# Fitting a nanobody to holo-[acyl-carrier-protein] synthase

The target, holo-[acyl-carrier-protein] synthase from Chloroflexota: MKIASGVDLVEIERFESALSRHGNRLLERVFTTAELEEAGNHPASLAARFAAKEAVAKALGTGIGPVSWREIEIRRGSARQPLLSLHGAAAQLSADLGLVHWSISLSHSQETAVAVAFAVGD

The starting binder, a nanobody (VHH): EVQLVESGGGLVQPGGSLRLSCTASGMTDSISYVGWYRQAPGNQRELAATINRDGETKYADSVKGRFTISRDKNTVYLQMNSLKPEDTAVYYCHLGVRPGIFGAENYWGQGTQVTVSS

The site combined helical target residues, including F15, L26, F50 and E54, with a glycine-rich loop from G61 to P66. The binder's CDR3 reached both regions, while CDR1 and CDR2 met the loop. Numbering is sequential along each chain, not by an antibody scheme.

However plausible, the structures and binding effects here were computed, not measured. Each mutant was compared with the parent, the best design up to that point.

## 1. Y33V/F102G

The predicted verdict on Y33V/F102G was strongly detrimental. In the parent, Y33 lay against target T62, while F102 nestled among target F15, A18, L19, L26, V30 and F50. The mutant had no reliable pose, plausibly because glycine left that hydrophobic pocket empty.

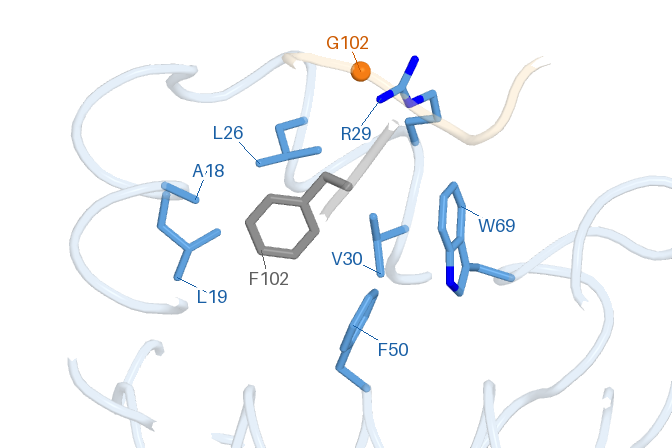
F102G overlaid on the parent's pose near target L26, V30 and F50, with the old side chain gray, the new orange and target residues blue. Dashes in these pictures mark polar contacts in a single prediction; the text counts only contacts that most of the models share.

## 2. I101T/F102I

Following I101T/F102I, the modelled complex was far less stable. Binder I101 and F102 had both touched target F15 and F50. No dependable placement emerged; polar threonine and the smaller, branched isoleucine may have covered these rings poorly.

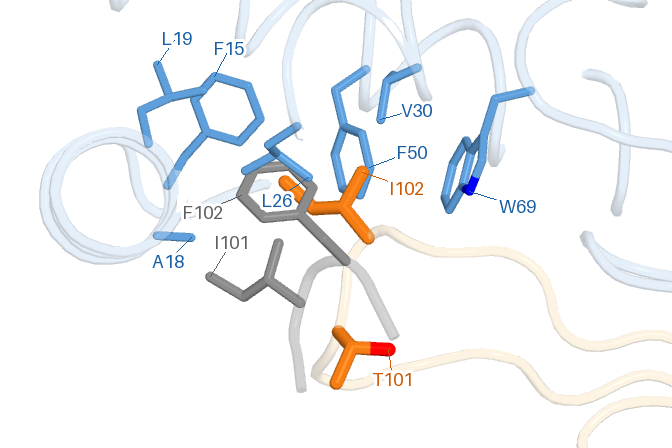
I101T and F102I near target F15, L26 and F50.

## 3. Y33F/T50V/R98G/N106E

Y33F/T50V/R98G/N106E was predicted to bind much more loosely, and its position was uncertain. Valine could not reproduce binder T50's hydrogen bond to the target G61 backbone, nor glycine R98's salt bridge with target E54. The other swaps altered residues resting on target T62 and G65.

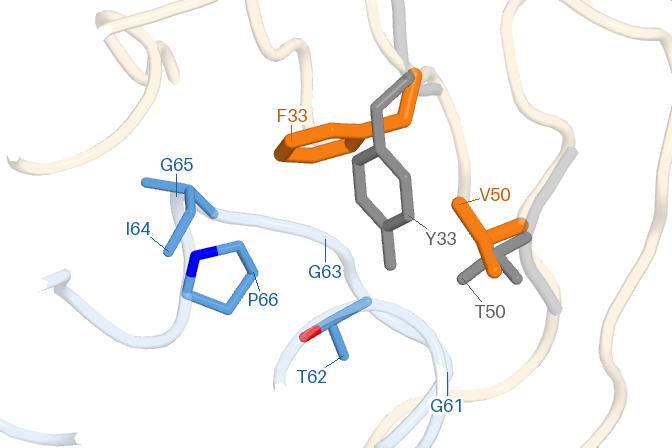
Y33F and T50V overlaid on the parent's pose beside target G61 to P66.

## 4. A104Y

The computed effect of A104Y on binding was strongly favorable. This CDR3 alanine had only grazed target I64 and W69, whereas tyrosine packed against both and against G65. Its broad ring probably covered nonpolar surface that a methyl group could hardly reach. The mutant became the parent.

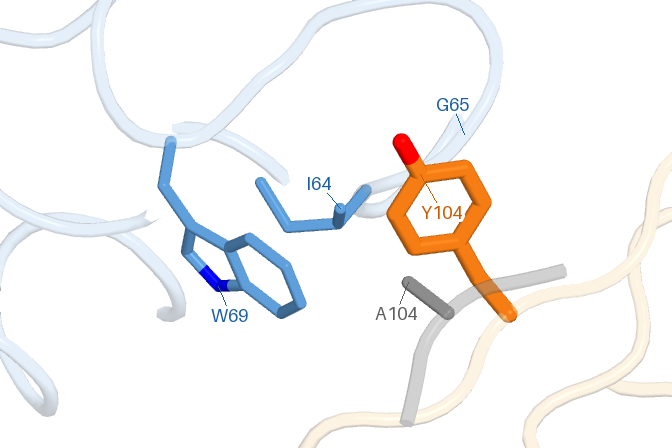
A104Y beside target I64, G65 and W69.

## 5. Y33F/R98S/I101Q/F102Q

The predicted interface of Y33F/R98S/I101Q/F102Q was far worse than the parent's, with no trustworthy pose. Binder Y33, now lying along target G61 to G63, lost its hydroxyl, and serine removed the charge facing target E54. The glutamines probably suited the greasy surface around target F15 and F50 poorly.

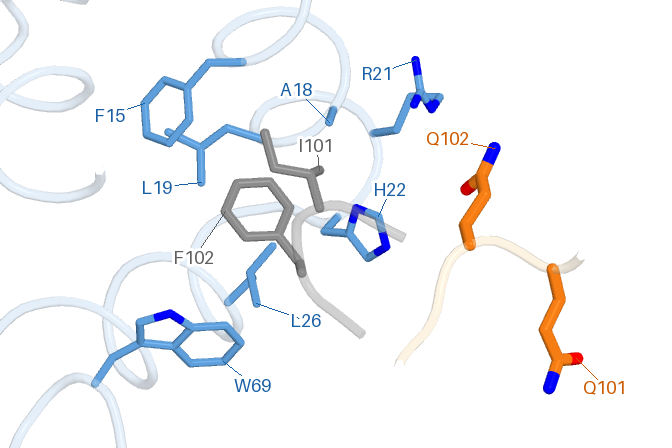
I101Q and F102Q overlaid on the parent's pose near target F15, A18 and L26.

## 6. Y33P/Y59S/I101G/Y104F

Y33P/Y59S/I101G/Y104F was judged highly detrimental to predicted binding and could not be placed with confidence. Binder Y59 had only brushed target L97, and position 104 kept a ring. Losing Y33's cover of the target loop and I101's contact with target F15 and F50 seemed likelier causes.

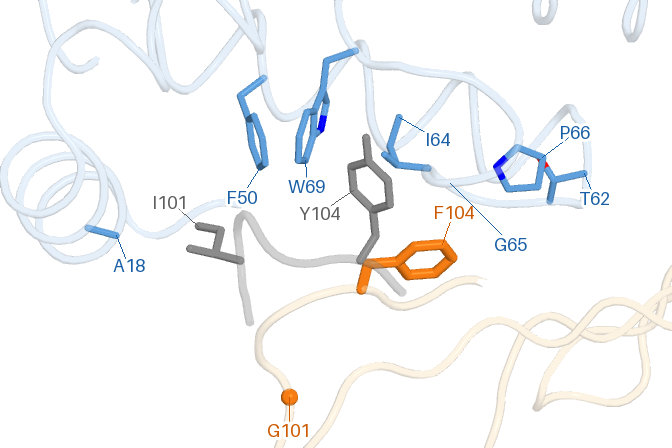
I101G and Y104F overlaid on the parent's pose near target F50, I64 and W69.

## 7. T50K/K58I/Y59V/H94I

With T50K/K58I/Y59V/H94I, the complex was expected to be much less stable. Binder T50 and K58 had met target G61, Y59 had skimmed target L97, and H94 had rested on target P66. No clear pose remained, perhaps because a long lysine fitted badly where threonine had bonded to the target backbone.

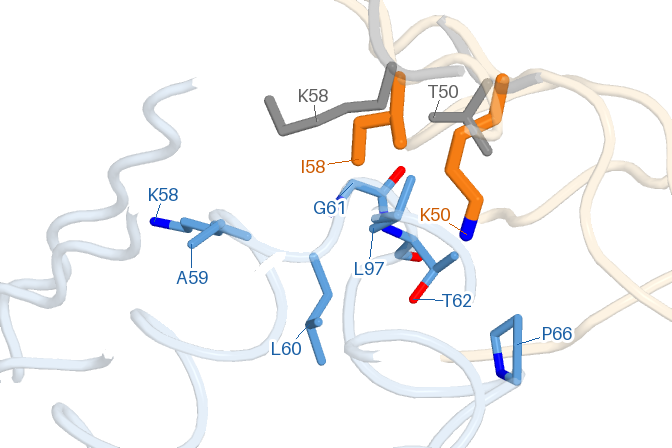
T50K and K58I overlaid on the parent's pose near target L60, G61 and L97.

## 8. Y33R/I101Q

Y33R/I101Q was modelled as a far weaker binder, without a settled orientation. A flexible, charged chain replaced the ring on target G61 to G63, and an amide replaced the hydrocarbon on target F15 and F50. Either could have spoiled the packing.

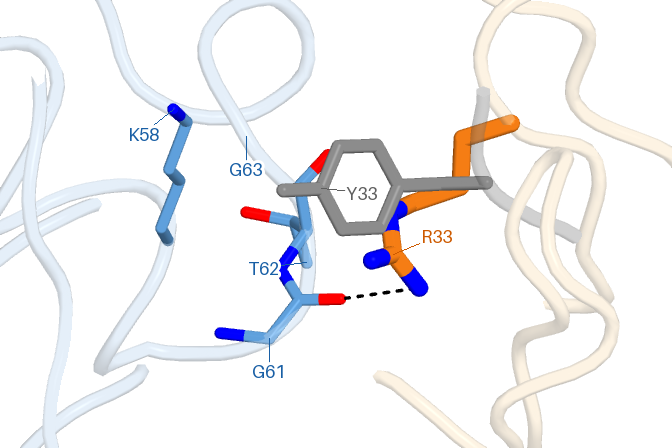
Y33R beside target K58, G61, T62 and G63.

## 9. H94N/R98Y/I101V/F102I

The prediction for H94N/R98Y/I101V/F102I was very unfavorable, with no credible pose. Binder positions 101 and 102 stayed hydrophobic but shrank, so size and shape may have mattered near target F15 and F50. However, the ring against target P66 and the charge paired with target E54 also disappeared.

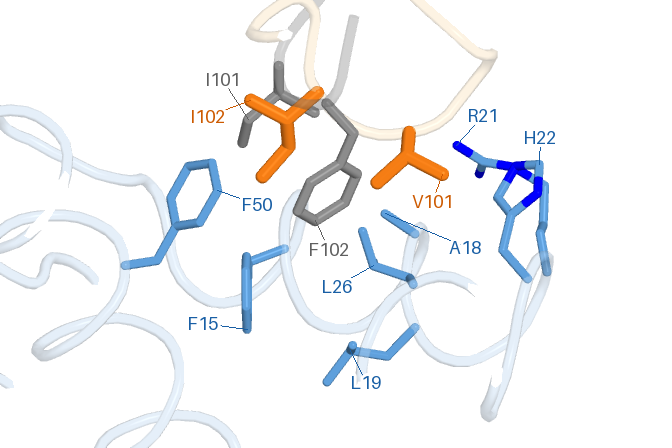
I101V and F102I near target F15, L19 and F50.

## 10. Y59G/H94Y/R98E/I101N

Y59G/H94Y/R98E/I101N gave a far poorer computed interface and an unresolved placement. Glutamate at binder position 98 would be expected to repel target E54, the arginine's former partner. The other swaps changed side chains near target L97, P66 and F50, so charge reversal alone could not be blamed.

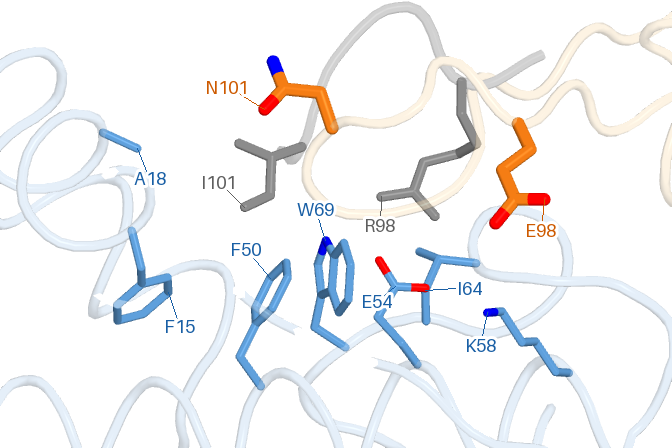
R98E and I101N near target F15, F50 and E54.

## 11. F102N/Y104H

For F102N/Y104H, the computed verdict was severely detrimental. Binder F102 had occupied the hydrophobic pocket, and Y104 had covered target I64, G65 and W69. Both replacements were smaller and more polar, which may explain why no convincing pose was found.

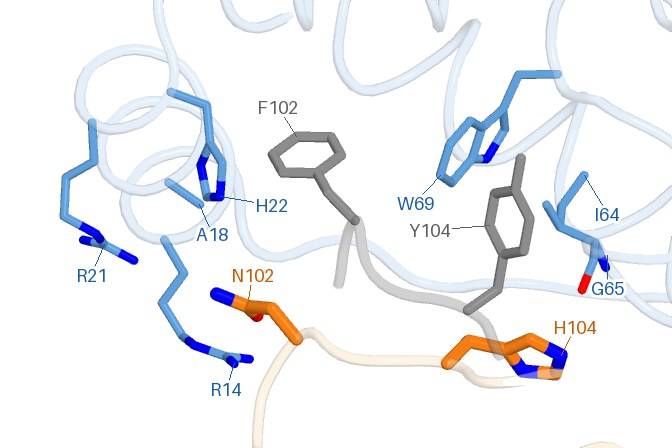
F102N and Y104H overlaid on the parent's pose near target A18, I64 and W69.

## 12. V34I/V97E/G103Y/Y104S

After V34I/V97E/G103Y/Y104S, predicted stability of the complex fell sharply, and the pose was in doubt. Of these binder residues, only Y104 had touched the target consistently. Serine probably left target I64 and W69 uncovered, though the other swaps could have reshaped the binder's loops.

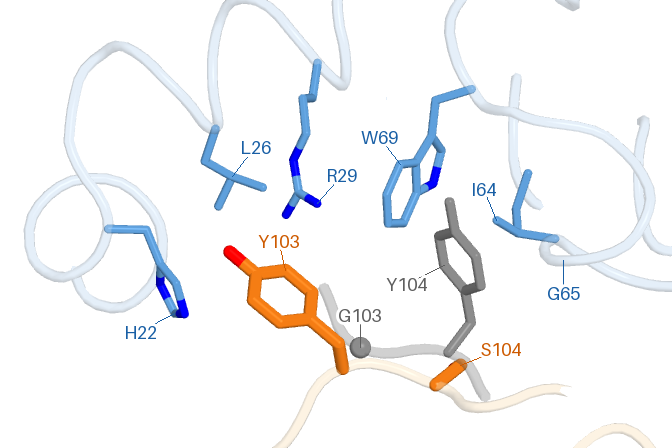
G103Y and Y104S overlaid on the parent's pose near target H22, I64 and W69.

## 13. K58V/G103E

K58V/G103E was predicted to bind more tightly than the parent. In CDR2, valine kept the lysine's contact with target G61 and added target L97, a natural partner for a nonpolar side chain. Binder position 103, previously without steady contacts, now lightly touched target H22 and W69. Valine offered the clearer explanation, but neither swap was tested alone. Both were carried forward.

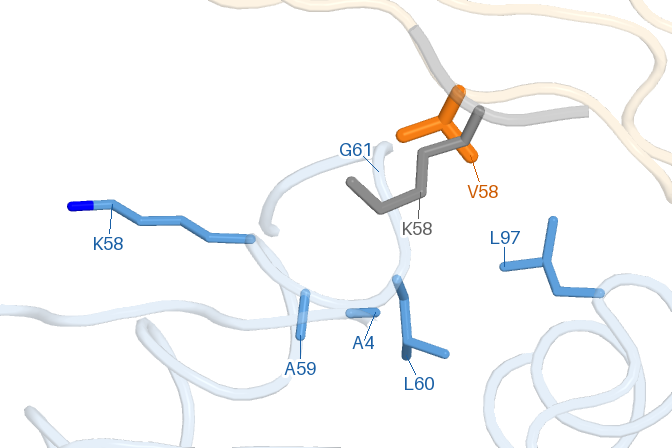
K58V beside target L60, G61 and L97.

## 14. Y59E/R98P/F102Y/Y104F

The modelled effect of Y59E/R98P/F102Y/Y104F was deeply unfavorable, leaving no reliable pose. Proline removed the charge facing target E54 and may have distorted CDR3. The swaps also added a hydroxyl where binder F102 had met target L26 and F50, removed one from the ring on target W69, and put a charge near target L97.

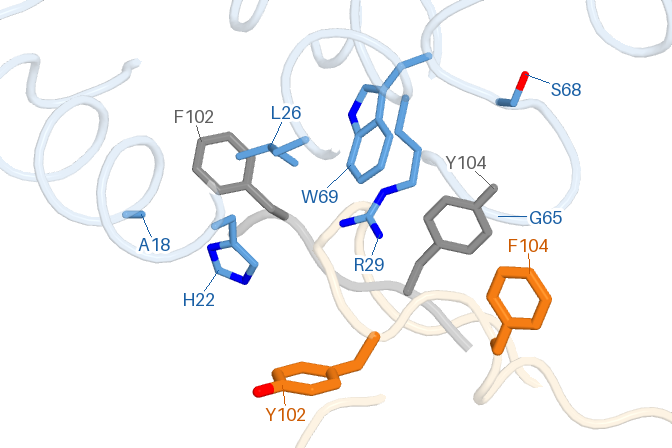
F102Y and Y104F overlaid on the parent's pose near target L26, R29 and W69.

## 15. I101L

The predicted interface of I101L was about as good as the parent's. In this parent, isoleucine packed only against target F50; leucine, equally large and nonpolar, also reached target R14 and F15. The added contacts brought no clear gain, and the parent was retained.

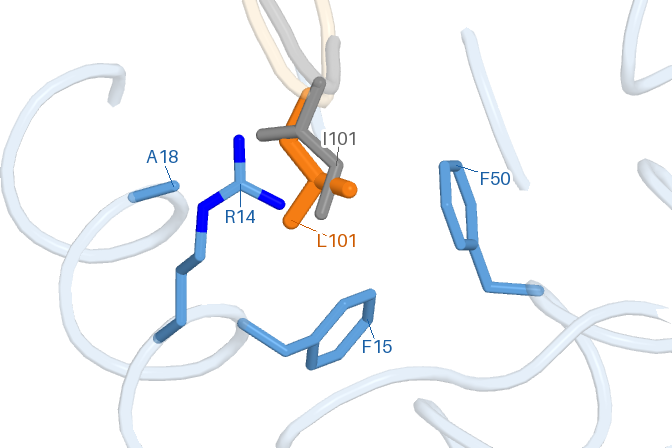
I101L beside target R14, F15 and F50.

## 16. V34M/G96N/V97I/I101L

V34M/G96N/V97I/I101L was judged beneficial to predicted binding. Binder position 96, formerly without steady contact, now hydrogen-bonded to the target I64 backbone. L101 again met target R14, F15 and F50, while M34 and I97 made no lasting target contact. Elsewhere, binder V58 gained target L60, Y37 left target P66, and N106 lost a hydrogen bond to the target G65 backbone.

Because I101L alone had been neutral, the new bond from N96 was a plausible source of the gain, though indirect effects remained possible. All four swaps entered the parent.

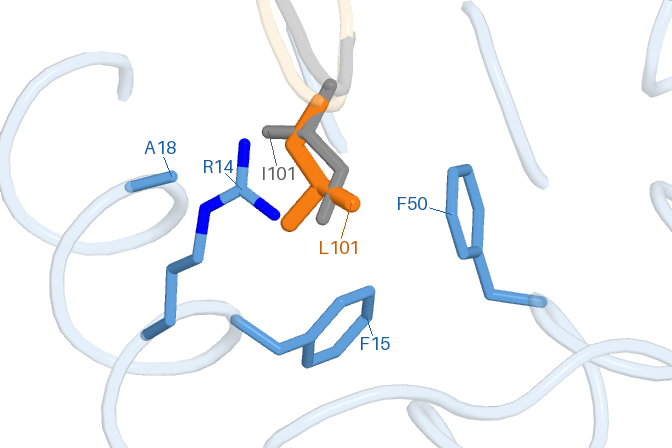
I101L, one of this mutant's swaps, near target R14, F15, A18 and F50.

## 17. Y33L/T50N/Y59I/N106T

Following Y33L/T50N/Y59I/N106T, the computed complex was far less stable. Binder L33 kept target T62 but lost G61 and G63, and N50 lacked threonine's bond to the target G61 backbone. T106 only grazed target G65 and P66, I59 remained marginal at target L97, and binder V58 lost target L60. Together, these changes suggested a looser hold on the target loop.

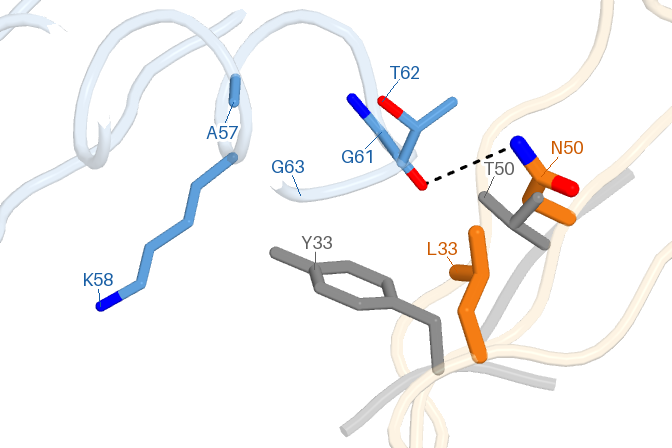
Y33L and T50N beside target G61, T62 and G63.

## 18. G100S

G100S was expected to bind much like the parent. This CDR3 glycine had just brushed target R14, and serine made no steady contact, so the position seemed to contribute little directly. The swap was not kept.

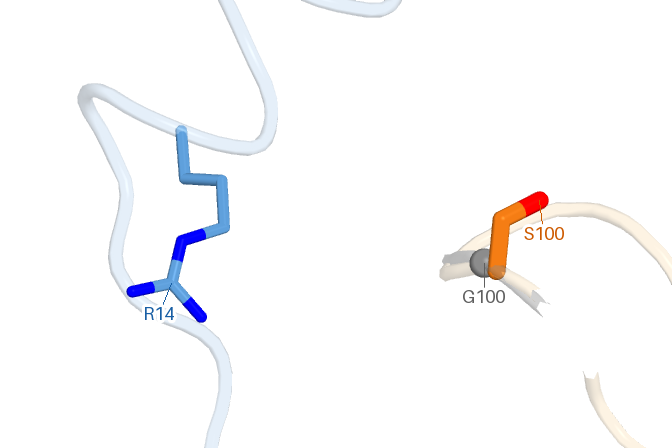
G100S near target R14.

## What the target wants from a binder

The best design was mutant 16, with predicted binding far better than at the start and a confidently modelled interface. It carried A104Y, K58V/G103E and V34M/G96N/V97I/I101L.

Its sequence: EVQLVESGGGLVQPGGSLRLSCTASGMTDSISYMGWYRQAPGNQRELAATINRDGETVYADSVKGRFTISRDKNTVYLQMNSLKPEDTAVYYCHLNIRPGLFEYENYWGQGTQVTVSS

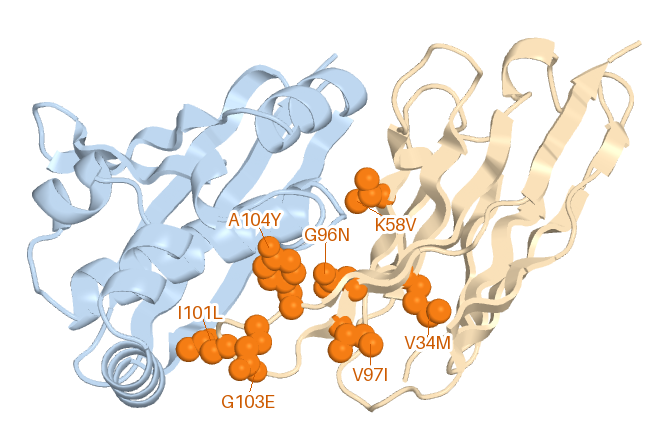
The final complex, with the target pale blue, the binder pale orange and side chains that differ from the start as orange spheres.

The predictions favored a hydrophobic CDR3 tip: leucine or isoleucine at 101 against target F50, and phenylalanine at 102 in the neighboring pocket, its backbone bonded to target R29. Beside these, they favored binder R98 paired with target E54, and tyrosine at 104 over target I64, G65 and W69, the only gain traced to a single swap.

Along the target loop, the favored design used binder Y33 and H94 for packing, N106 against target G65, and T50 and N96 for hydrogen bonds to the target backbone. Nonpolar V58 met target L60 and L97. At the edges, framework L47 touched target L93 and D61 formed a salt bridge with target K2, though neither position was varied.

The predictions disfavored mutants with smaller or polar residues at binder positions 101 and 102, no positive charge at 98, or replacements for Y33, T50 or Y104. Those swaps always came in combinations, so their individual costs remained uncertain.